# Nanobody variants against a ribonuclease P protein

The target was the ribonuclease P protein component from Fastidiosipila sanguinis.

Target sequence: MNLEKLKKNYEFSKVFKSGKRQFGRELSIYFVKNKLAYNRLGFTTVKKYGNAVQRNRERRLLREAYRNLEPQLKHGYDIVIMGRNSEKISDYHSVRADMLKLFTRAKLLEETTEICSE

Starting nanobody, numbered sequentially along the chain: QVQLQESGGGLVQAGDSLRLSCAASGRTSDIKAMGWFRQAPGKEREFVAGINLKDGRTHYADFVKGRFTISRDNVKNTVYLQMNSLKPEDTAVYYCAALELRLPLRNEGLYLYWGQGTQVTVSS

Modelled complex:
Amino acid sequence: MNLEKLKKNYEFSKVFKSGKRQFGRELSIYFVKNKLAYNRLGFTTVKKYGNAVQRNRERRLLREAYRNLEPQLKHGYDIVIMGRNSEKISDYHSVRADMLKLFTRAKLLEETTEICSE
Amino acid sequence: QVQLQESGGGLVQAGDSLRLSCAASGRTSDIKAMGWFRQAPGKEREFVAGINLKDGRTHYADFVKGRFTISRDNVKNTVYLQMNSLKPEDTAVYYCAALELRLPLRNEGLYLYWGQGTQVTVSS
Repeated sequence: MNLEKLKKNYEFSKVFKSGKRQFGRELSIYFVKNKLAYNRLGFTTVKKYGNAVQRNRERRLLREAYRNLEPQLKHGYDIVIMGRNSEKISDYHSVRADMLKLFTRAKLLEETTEICSE
Repeated sequence: QVQLQESGGGLVQAGDSLRLSCAASGRTSDIKAMGWFRQAPGKEREFVAGINLKDGRTHYADFVKGRFTISRDNVKNTVYLQMNSLKPEDTAVYYCAALELRLPLRNEGLYLYWGQGTQVTVSS
């Protein structure tokens, strides 16, 4: 699985200014169609909360949930995933459920064929 | 925001029939498909049957082999699983689930809402 990443500040700014958004309990997503055959992913936070260990764990949970759901995503989007502005402890299942809900509501999931998973 | 309630489970003899019902309530306008899953003791949960609520298309697991039929009543926001020719191997907790996508119906990982489950026990 190849995960292409947003790298430059202007790439993030484009998504925030031009993109659509979905807000959830564990995270928010911003997304905009790109001109590529693949998706590009960025992670960010609204403001610092928790200690460094907790922030790193949250980022890992977000990446793991995204990796699990990515095979079901439509291609050709720049996506920014923003960690929630909360001090409550998250677990993988709650993060994944929220991310699935947001992707579904954003109409970012493929609906037409069963996808073989690796 | 969507609540699913199963009913119709119970204890029956091999060869008997049961009809399970799943009533959806709450914000149901976004539900595009519904499905039935089951989990036997010590086993992973598995797909049984699913139905697209708009066009009525159905899909079944191979082990069903024509014994079960999924159907819907869109006025009542209810789906049914008619289970005929029950075998002891069908003993499981049966779960109703709802999908805000039309497809795929077999991928349990895409279902957002789940009922609490109803026990079906098939003896002898």

All structures and binding outcomes here came from prediction rather than measurement.

## CDR3 near the target's Thr104 and Arg105

The first variant combined L101I and Y113H in CDR3, and predicted affinity rose. The binder's Leu101 had rested against Thr104, Leu109 and Glu111 of the target, and isoleucine kept only the contacts with Leu109 and Glu111. Tyr113 had hydrogen-bonded to target Arg105, whereas histidine found no lasting partner. The binder's Arg106 also lost touch with target Glu114.

These losses did not explain the gain, and neither replacement could be credited separately. Both were carried forward, and this variant became the current lead.

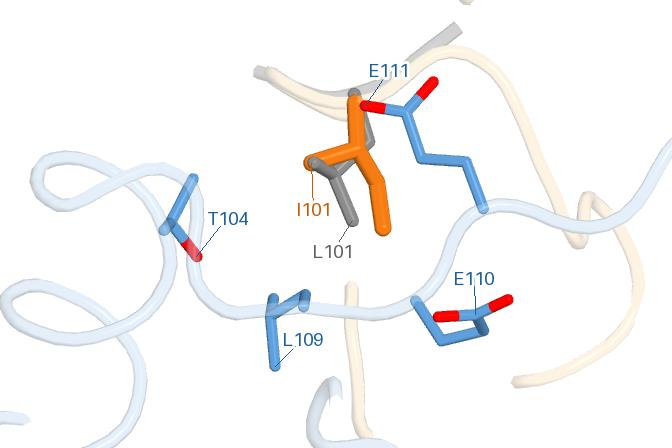
L101I beside target Thr104, Leu109, Glu110 and Glu111, with the old side chain in gray, the new one in orange and target residues in blue. These views use one predicted model apiece and draw its polar contacts as dashes; the description keeps to bonds found in a majority of the models.

## The target's helical face

With G109L and L110Y in CDR3, predicted affinity fell sharply. In the current lead, the backbone of the binder's Gly109 hydrogen-bonded to target Arg96, and Leu110 lay against target Gln72. The variant could not be placed on the target with confidence, so its contacts were unknown. Both replacements added bulk next to the target's helices, and either might have disturbed the loop.

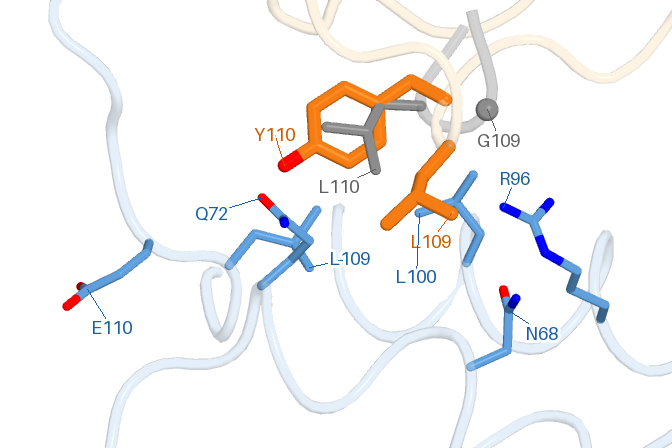
G109L and L110Y near target Asn68, Gln72, Arg96 and Leu100.

G109Q, made alone, left the nanobody far less likely to bind, by the model. No reliable binding position emerged, and here the damage could be assigned to position 109. Any residue has the backbone atoms that glycine used to bond with target Arg96, but glycine can adopt angles that other residues find costly. The loop may have depended on that freedom.

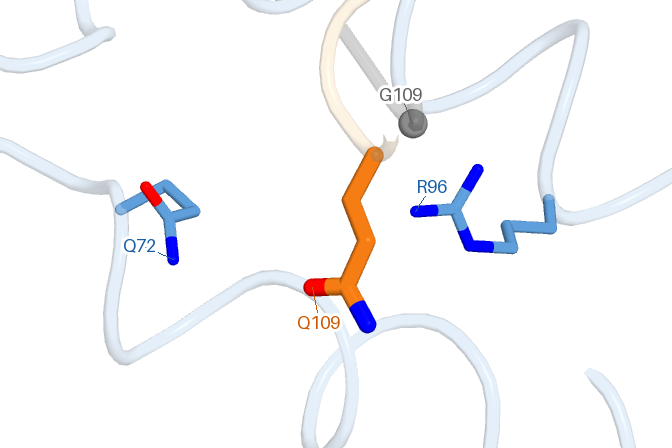
G109Q with target Gln72 and Arg96.

Pairing R27H in CDR1 with L110Y in CDR3 gave a variant that underperformed in silico. The binder's Arg27 had sat close to target Arg105, so a mostly neutral histidine might have eased the repulsion between them. No benefit showed, and the complex was too uncertain to interpret. Tyrosine may have fitted poorly where leucine met target Gln72, but the paired changes left the cause open.

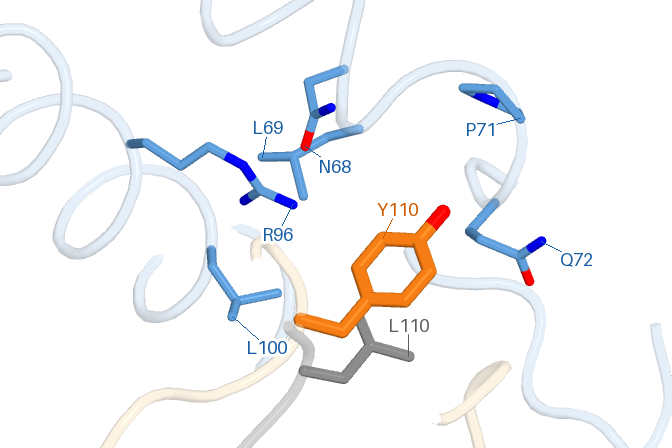
L110Y among target Asn68, Leu69, Pro71, Gln72, Arg96 and Leu100.

The CDR3 replacements E100S and G109S were expected to reduce affinity greatly. The binder's Glu100 had formed a salt bridge with target Arg105, which short, uncharged serine could not reproduce. The other serine replaced the glycine that bonded to target Arg96. With no dependable placement for the variant, the lost charge and a less flexible backbone were both plausible causes.

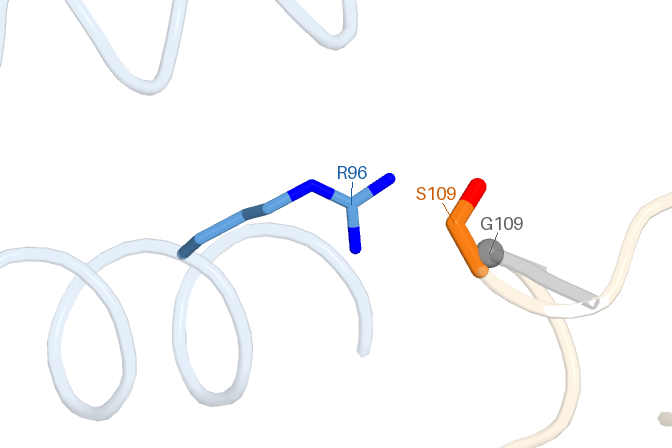
G109S beside target Arg96, with the variant laid onto the earlier design's pose.

## The target's C-terminal tail

Predicted affinity fell steeply when I101V and P104T were introduced into CDR3. The binder's Ile101 had touched target Leu109 and Glu111, while Pro104 leaned on target Glu114. The model no longer settled on a convincing complex. Valine offers less nonpolar surface than isoleucine, and threonine lacks the ring with which proline restrains a backbone, so looser packing or a looser loop could have been responsible.

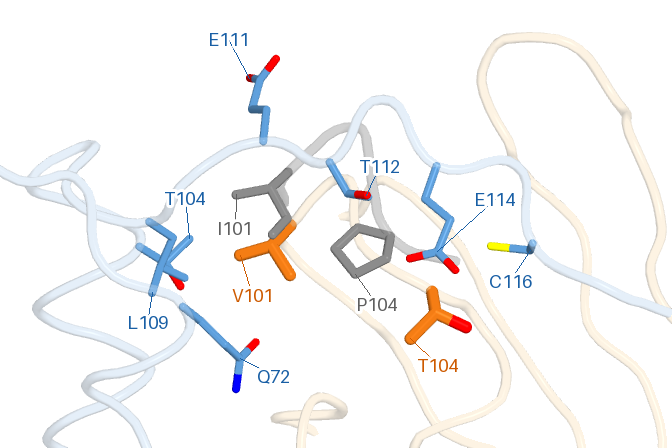
I101V and P104T near target Gln72, Thr104, Leu109, Glu111, Thr112 and Glu114.

A variant carrying R57M in CDR2 and L105Y in CDR3 underperformed by a wide margin in silico. The binder's Arg57 had no persistent target contact, and Leu105 hydrogen-bonded to target Glu114 through its backbone. Neither new residue could be located reliably. Removing a positive charge near an acidic tail, or crowding CDR3 with a ring, might have hurt, but the contacts did not establish a cause. The current lead still carried only L101I and Y113H.

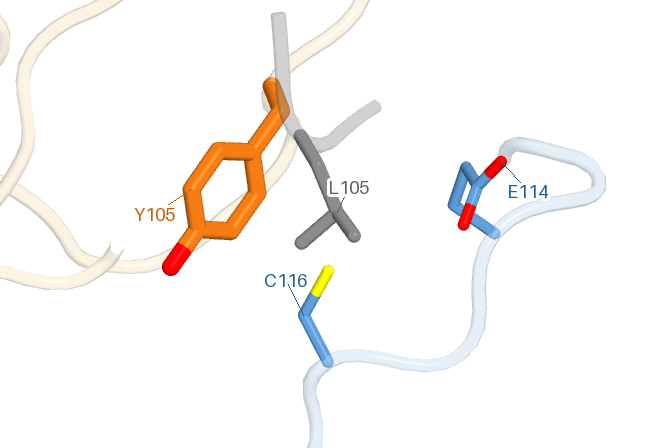
L105Y beside target Glu114 and Cys116.

Together, N52Y and D55S in CDR2 were expected to enhance affinity. Neither original residue had engaged the target consistently. Now Tyr52 lay against target Thr112 and Glu114, and Ser55 hydrogen-bonded to Glu114. In CDR3, Arg102 gained a backbone-to-backbone hydrogen bond with target Thr112, along with close packing and a salt bridge to Glu114. The binder's Leu105 gave up its bond to that glutamate.

The chemistry appeared to suit an acidic tail: tyrosine supplied a broad surface, and serine exchanged a negative charge for a hydrogen-bond donor. Their separate contributions were unknown, and both joined the current lead.

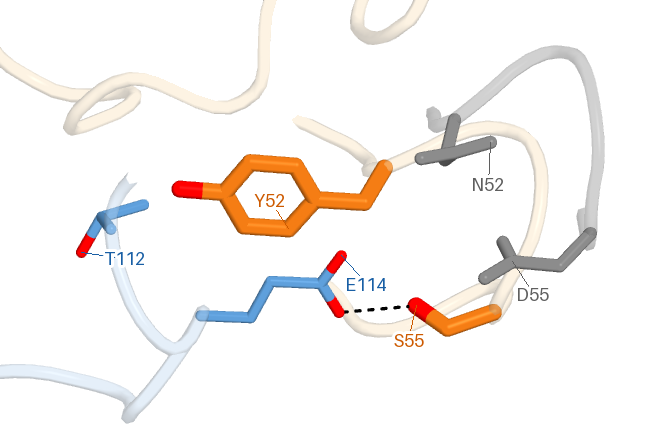
N52Y and D55S with target Thr112 and Glu114.

## Contacts around the target's Arg96 and Glu114

On this new background, G109L with L110F made the nanobody much less likely to bind, by the model. The replaced CDR3 residues were again those facing target Arg96 and Gln72, and the variant's position on the target was unresolved. Phenylalanine lacks tyrosine's hydroxyl, so that group could not be the common problem in the variants at position 110. Ring size or the loss of glycine remained possible explanations.

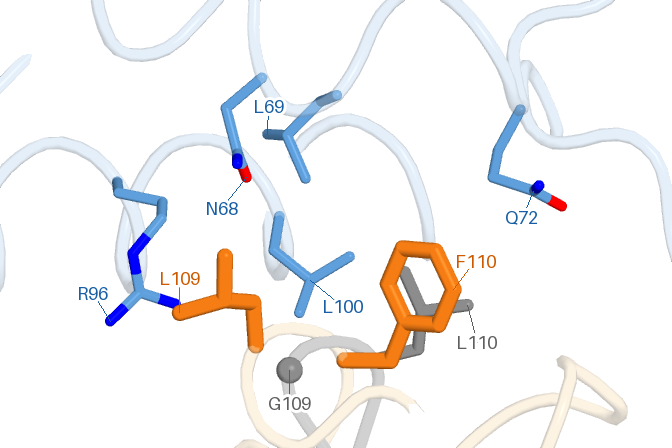
G109L and L110F near target Asn68, Leu69, Gln72, Arg96 and Leu100.

Y52F in CDR2 and R102A in CDR3 brought a large fall in predicted affinity. The binder's Tyr52 had covered target Thr112 and Glu114. Arg102 had lain along Glu111 and Glu114, forming salt bridges with both, while its backbone paired with that of Thr112. The variant yielded no trustworthy complex. Alanine removed both the charge and the reach of arginine, making it the likelier cause, although the missing tyrosine hydroxyl could also have mattered.

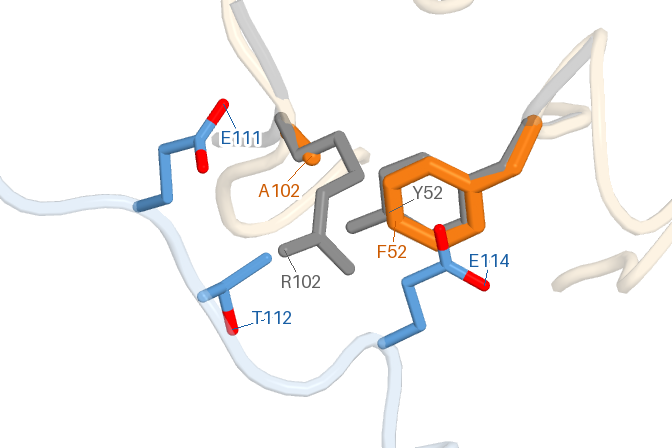
R102A and Y52F by target Glu111, Thr112 and Glu114, with the variant laid onto the earlier design's pose.

G109L by itself underperformed the current lead in silico. Leucine preserved the backbone hydrogen bond to target Arg96 and added side-chain contact with it, while the binder's Pro104 came to touch target Gln72. The extra contact thus brought no net gain, possibly because giving up glycine strained the loop. The decline was milder than with G109L and L110F on the same background, which suggested that phenylalanine had added a penalty of its own.

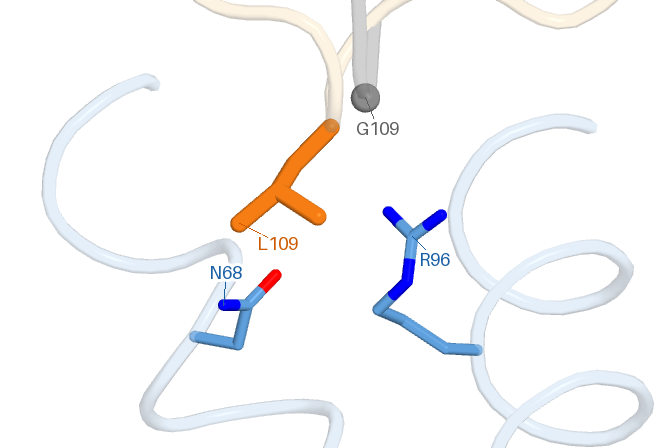
G109L next to target Asn68 and Arg96.

The nanobody was less likely to bind, by the model, after S55Y and H59L in the CDR2 region. Ser55 had hydrogen-bonded to target Glu114, and His59 had bonded to the backbone of that residue while touching Cys116. Neither replacement maintained a target contact, and the binder's Tyr52 lost its packing against target Thr112. Leucine's side chain cannot hydrogen-bond, and tyrosine's hydroxyl may have reached too far to stand in for serine's.

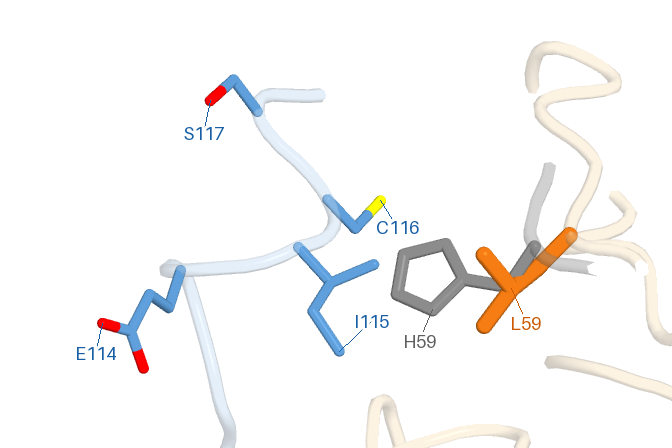
H59L alongside target Glu114, Ile115, Cys116 and Ser117.

## Aliphatic contacts of CDR3

When L103F and L112Y were made together, predicted affinity fell markedly. The binder's Leu103 had nestled against target Gln72 and Leu109, and Leu112 against the helix bearing target Leu100, Lys101 and Thr104. The model could not dock the variant convincingly. These surfaces may have suited a branched aliphatic chain better than a larger, flat ring, though neither site was tested alone.

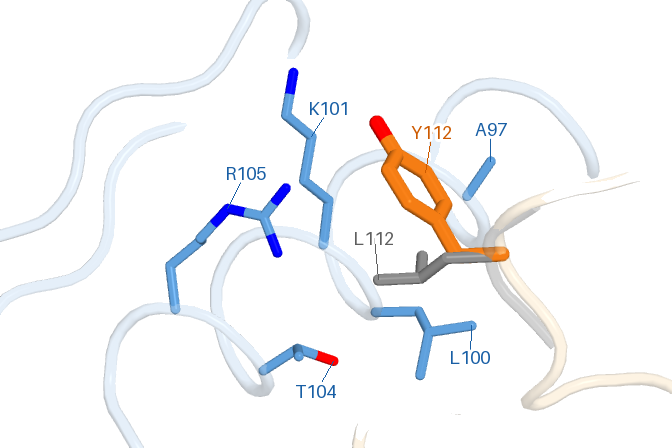
L112Y by target Ala97, Leu100, Lys101, Thr104 and Arg105, with the variant laid onto the earlier design's pose.

I101L, which restored the starting residue, outperformed the current lead in silico. On this background isoleucine touched only target Leu109, whereas leucine also reached Thr104 and Glu111. The binder's Tyr52 lost its packing against target Thr112, but the net change was favorable. Leucine branches farther from the backbone than isoleucine or valine, which probably helped it span this patch.

The replacement was kept. It also hinted that the first variant had gained through Y113H, although that replacement was never isolated and the background had since changed.

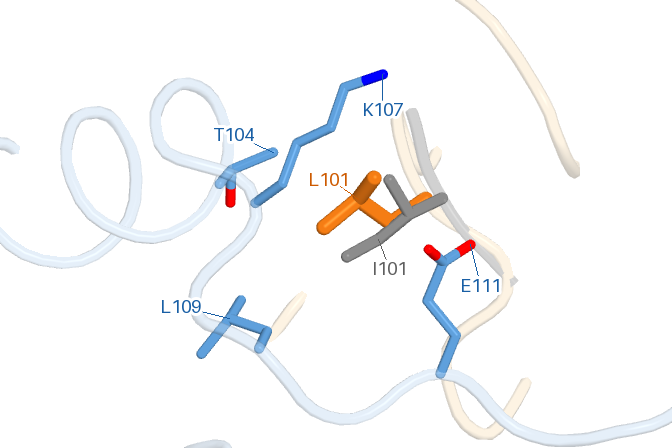
I101L among target Thr104, Lys107, Leu109 and Glu111.

G109I was expected to reduce affinity relative to this updated lead. Isoleucine retained the backbone hydrogen bond to target Arg96 and added contact with target Asn68, so no lost interaction accounted for the decline. As with the other replacements here, a cost to the loop's conformation was a reasonable inference.

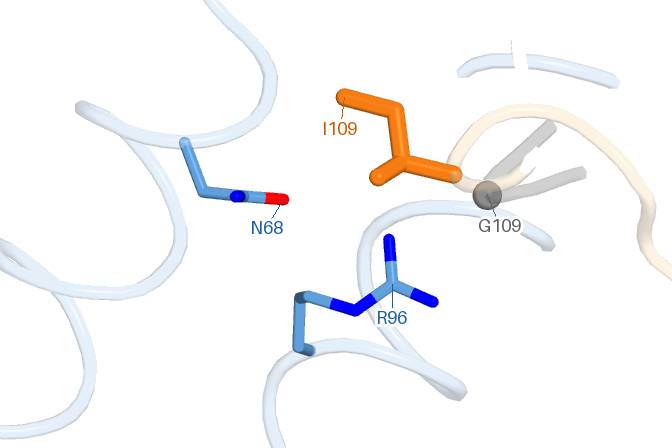
G109I next to target Asn68 and Arg96.

## What this target wants from a binder

The best design was the lead obtained with I101L, which differed from the start by N52Y, D55S and Y113H. Its interface was modelled with confidence, and its predicted affinity was far higher than that of the starting nanobody.

Final sequence: QVQLQESGGGLVQAGDSLRLSCAASGRTSDIKAMGWFRQAPGKEREFVAGIYLKSGRTHYADFVKGRFTISRDNVKNTVYLQMNSLKPEDTAVYYCAALELRLPLRNEGLYLHWGQGTQVTVSS

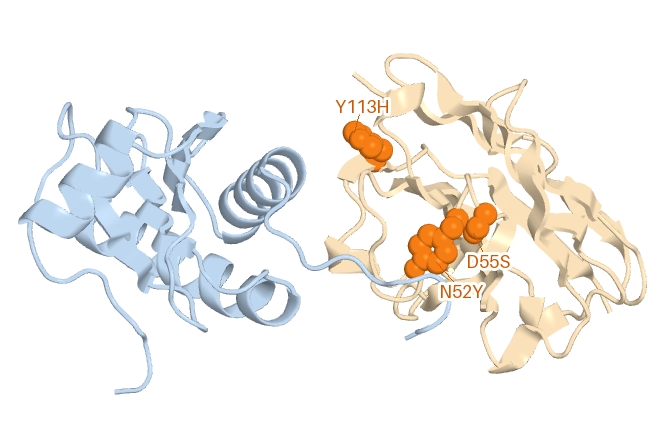
The whole final complex, with the target in pale blue, the binder in pale orange and side chains that differ from the start as orange spheres.

Along the target's acidic tail, the predictions favored positive charge and hydrogen-bonding groups. In the final model, the binder's Arg102 formed a salt bridge with Glu114 and bonded through its backbone to Glu111 and Thr112. Tyr52 hydrogen-bonded to Thr112, and the small, polar Ser55 to Glu114.

Across the helices and the start of the tail, they favored aliphatic side chains. The binder's Leu101 spanned target Thr104, Leu109 and Glu111, and did better than isoleucine in a direct comparison. Leu103, Pro104 and Leu110 gathered around target Gln72, while Leu112 covered target Leu100, Lys101 and Thr104. The target's arginines were met by the binder's acidic Glu100 at Arg105 and the backbone of Gly109 at Arg96.

The clearest change to avoid was replacing the binder's Gly109, since every attempt lowered predicted affinity, even when contacts were added. The predictions also disfavored aromatic rings at binder positions 103, 105, 110 and 112, removal of the charge from Glu100 or Arg102, and replacement of Ser55 and His59, though these cautions rested on paired replacements.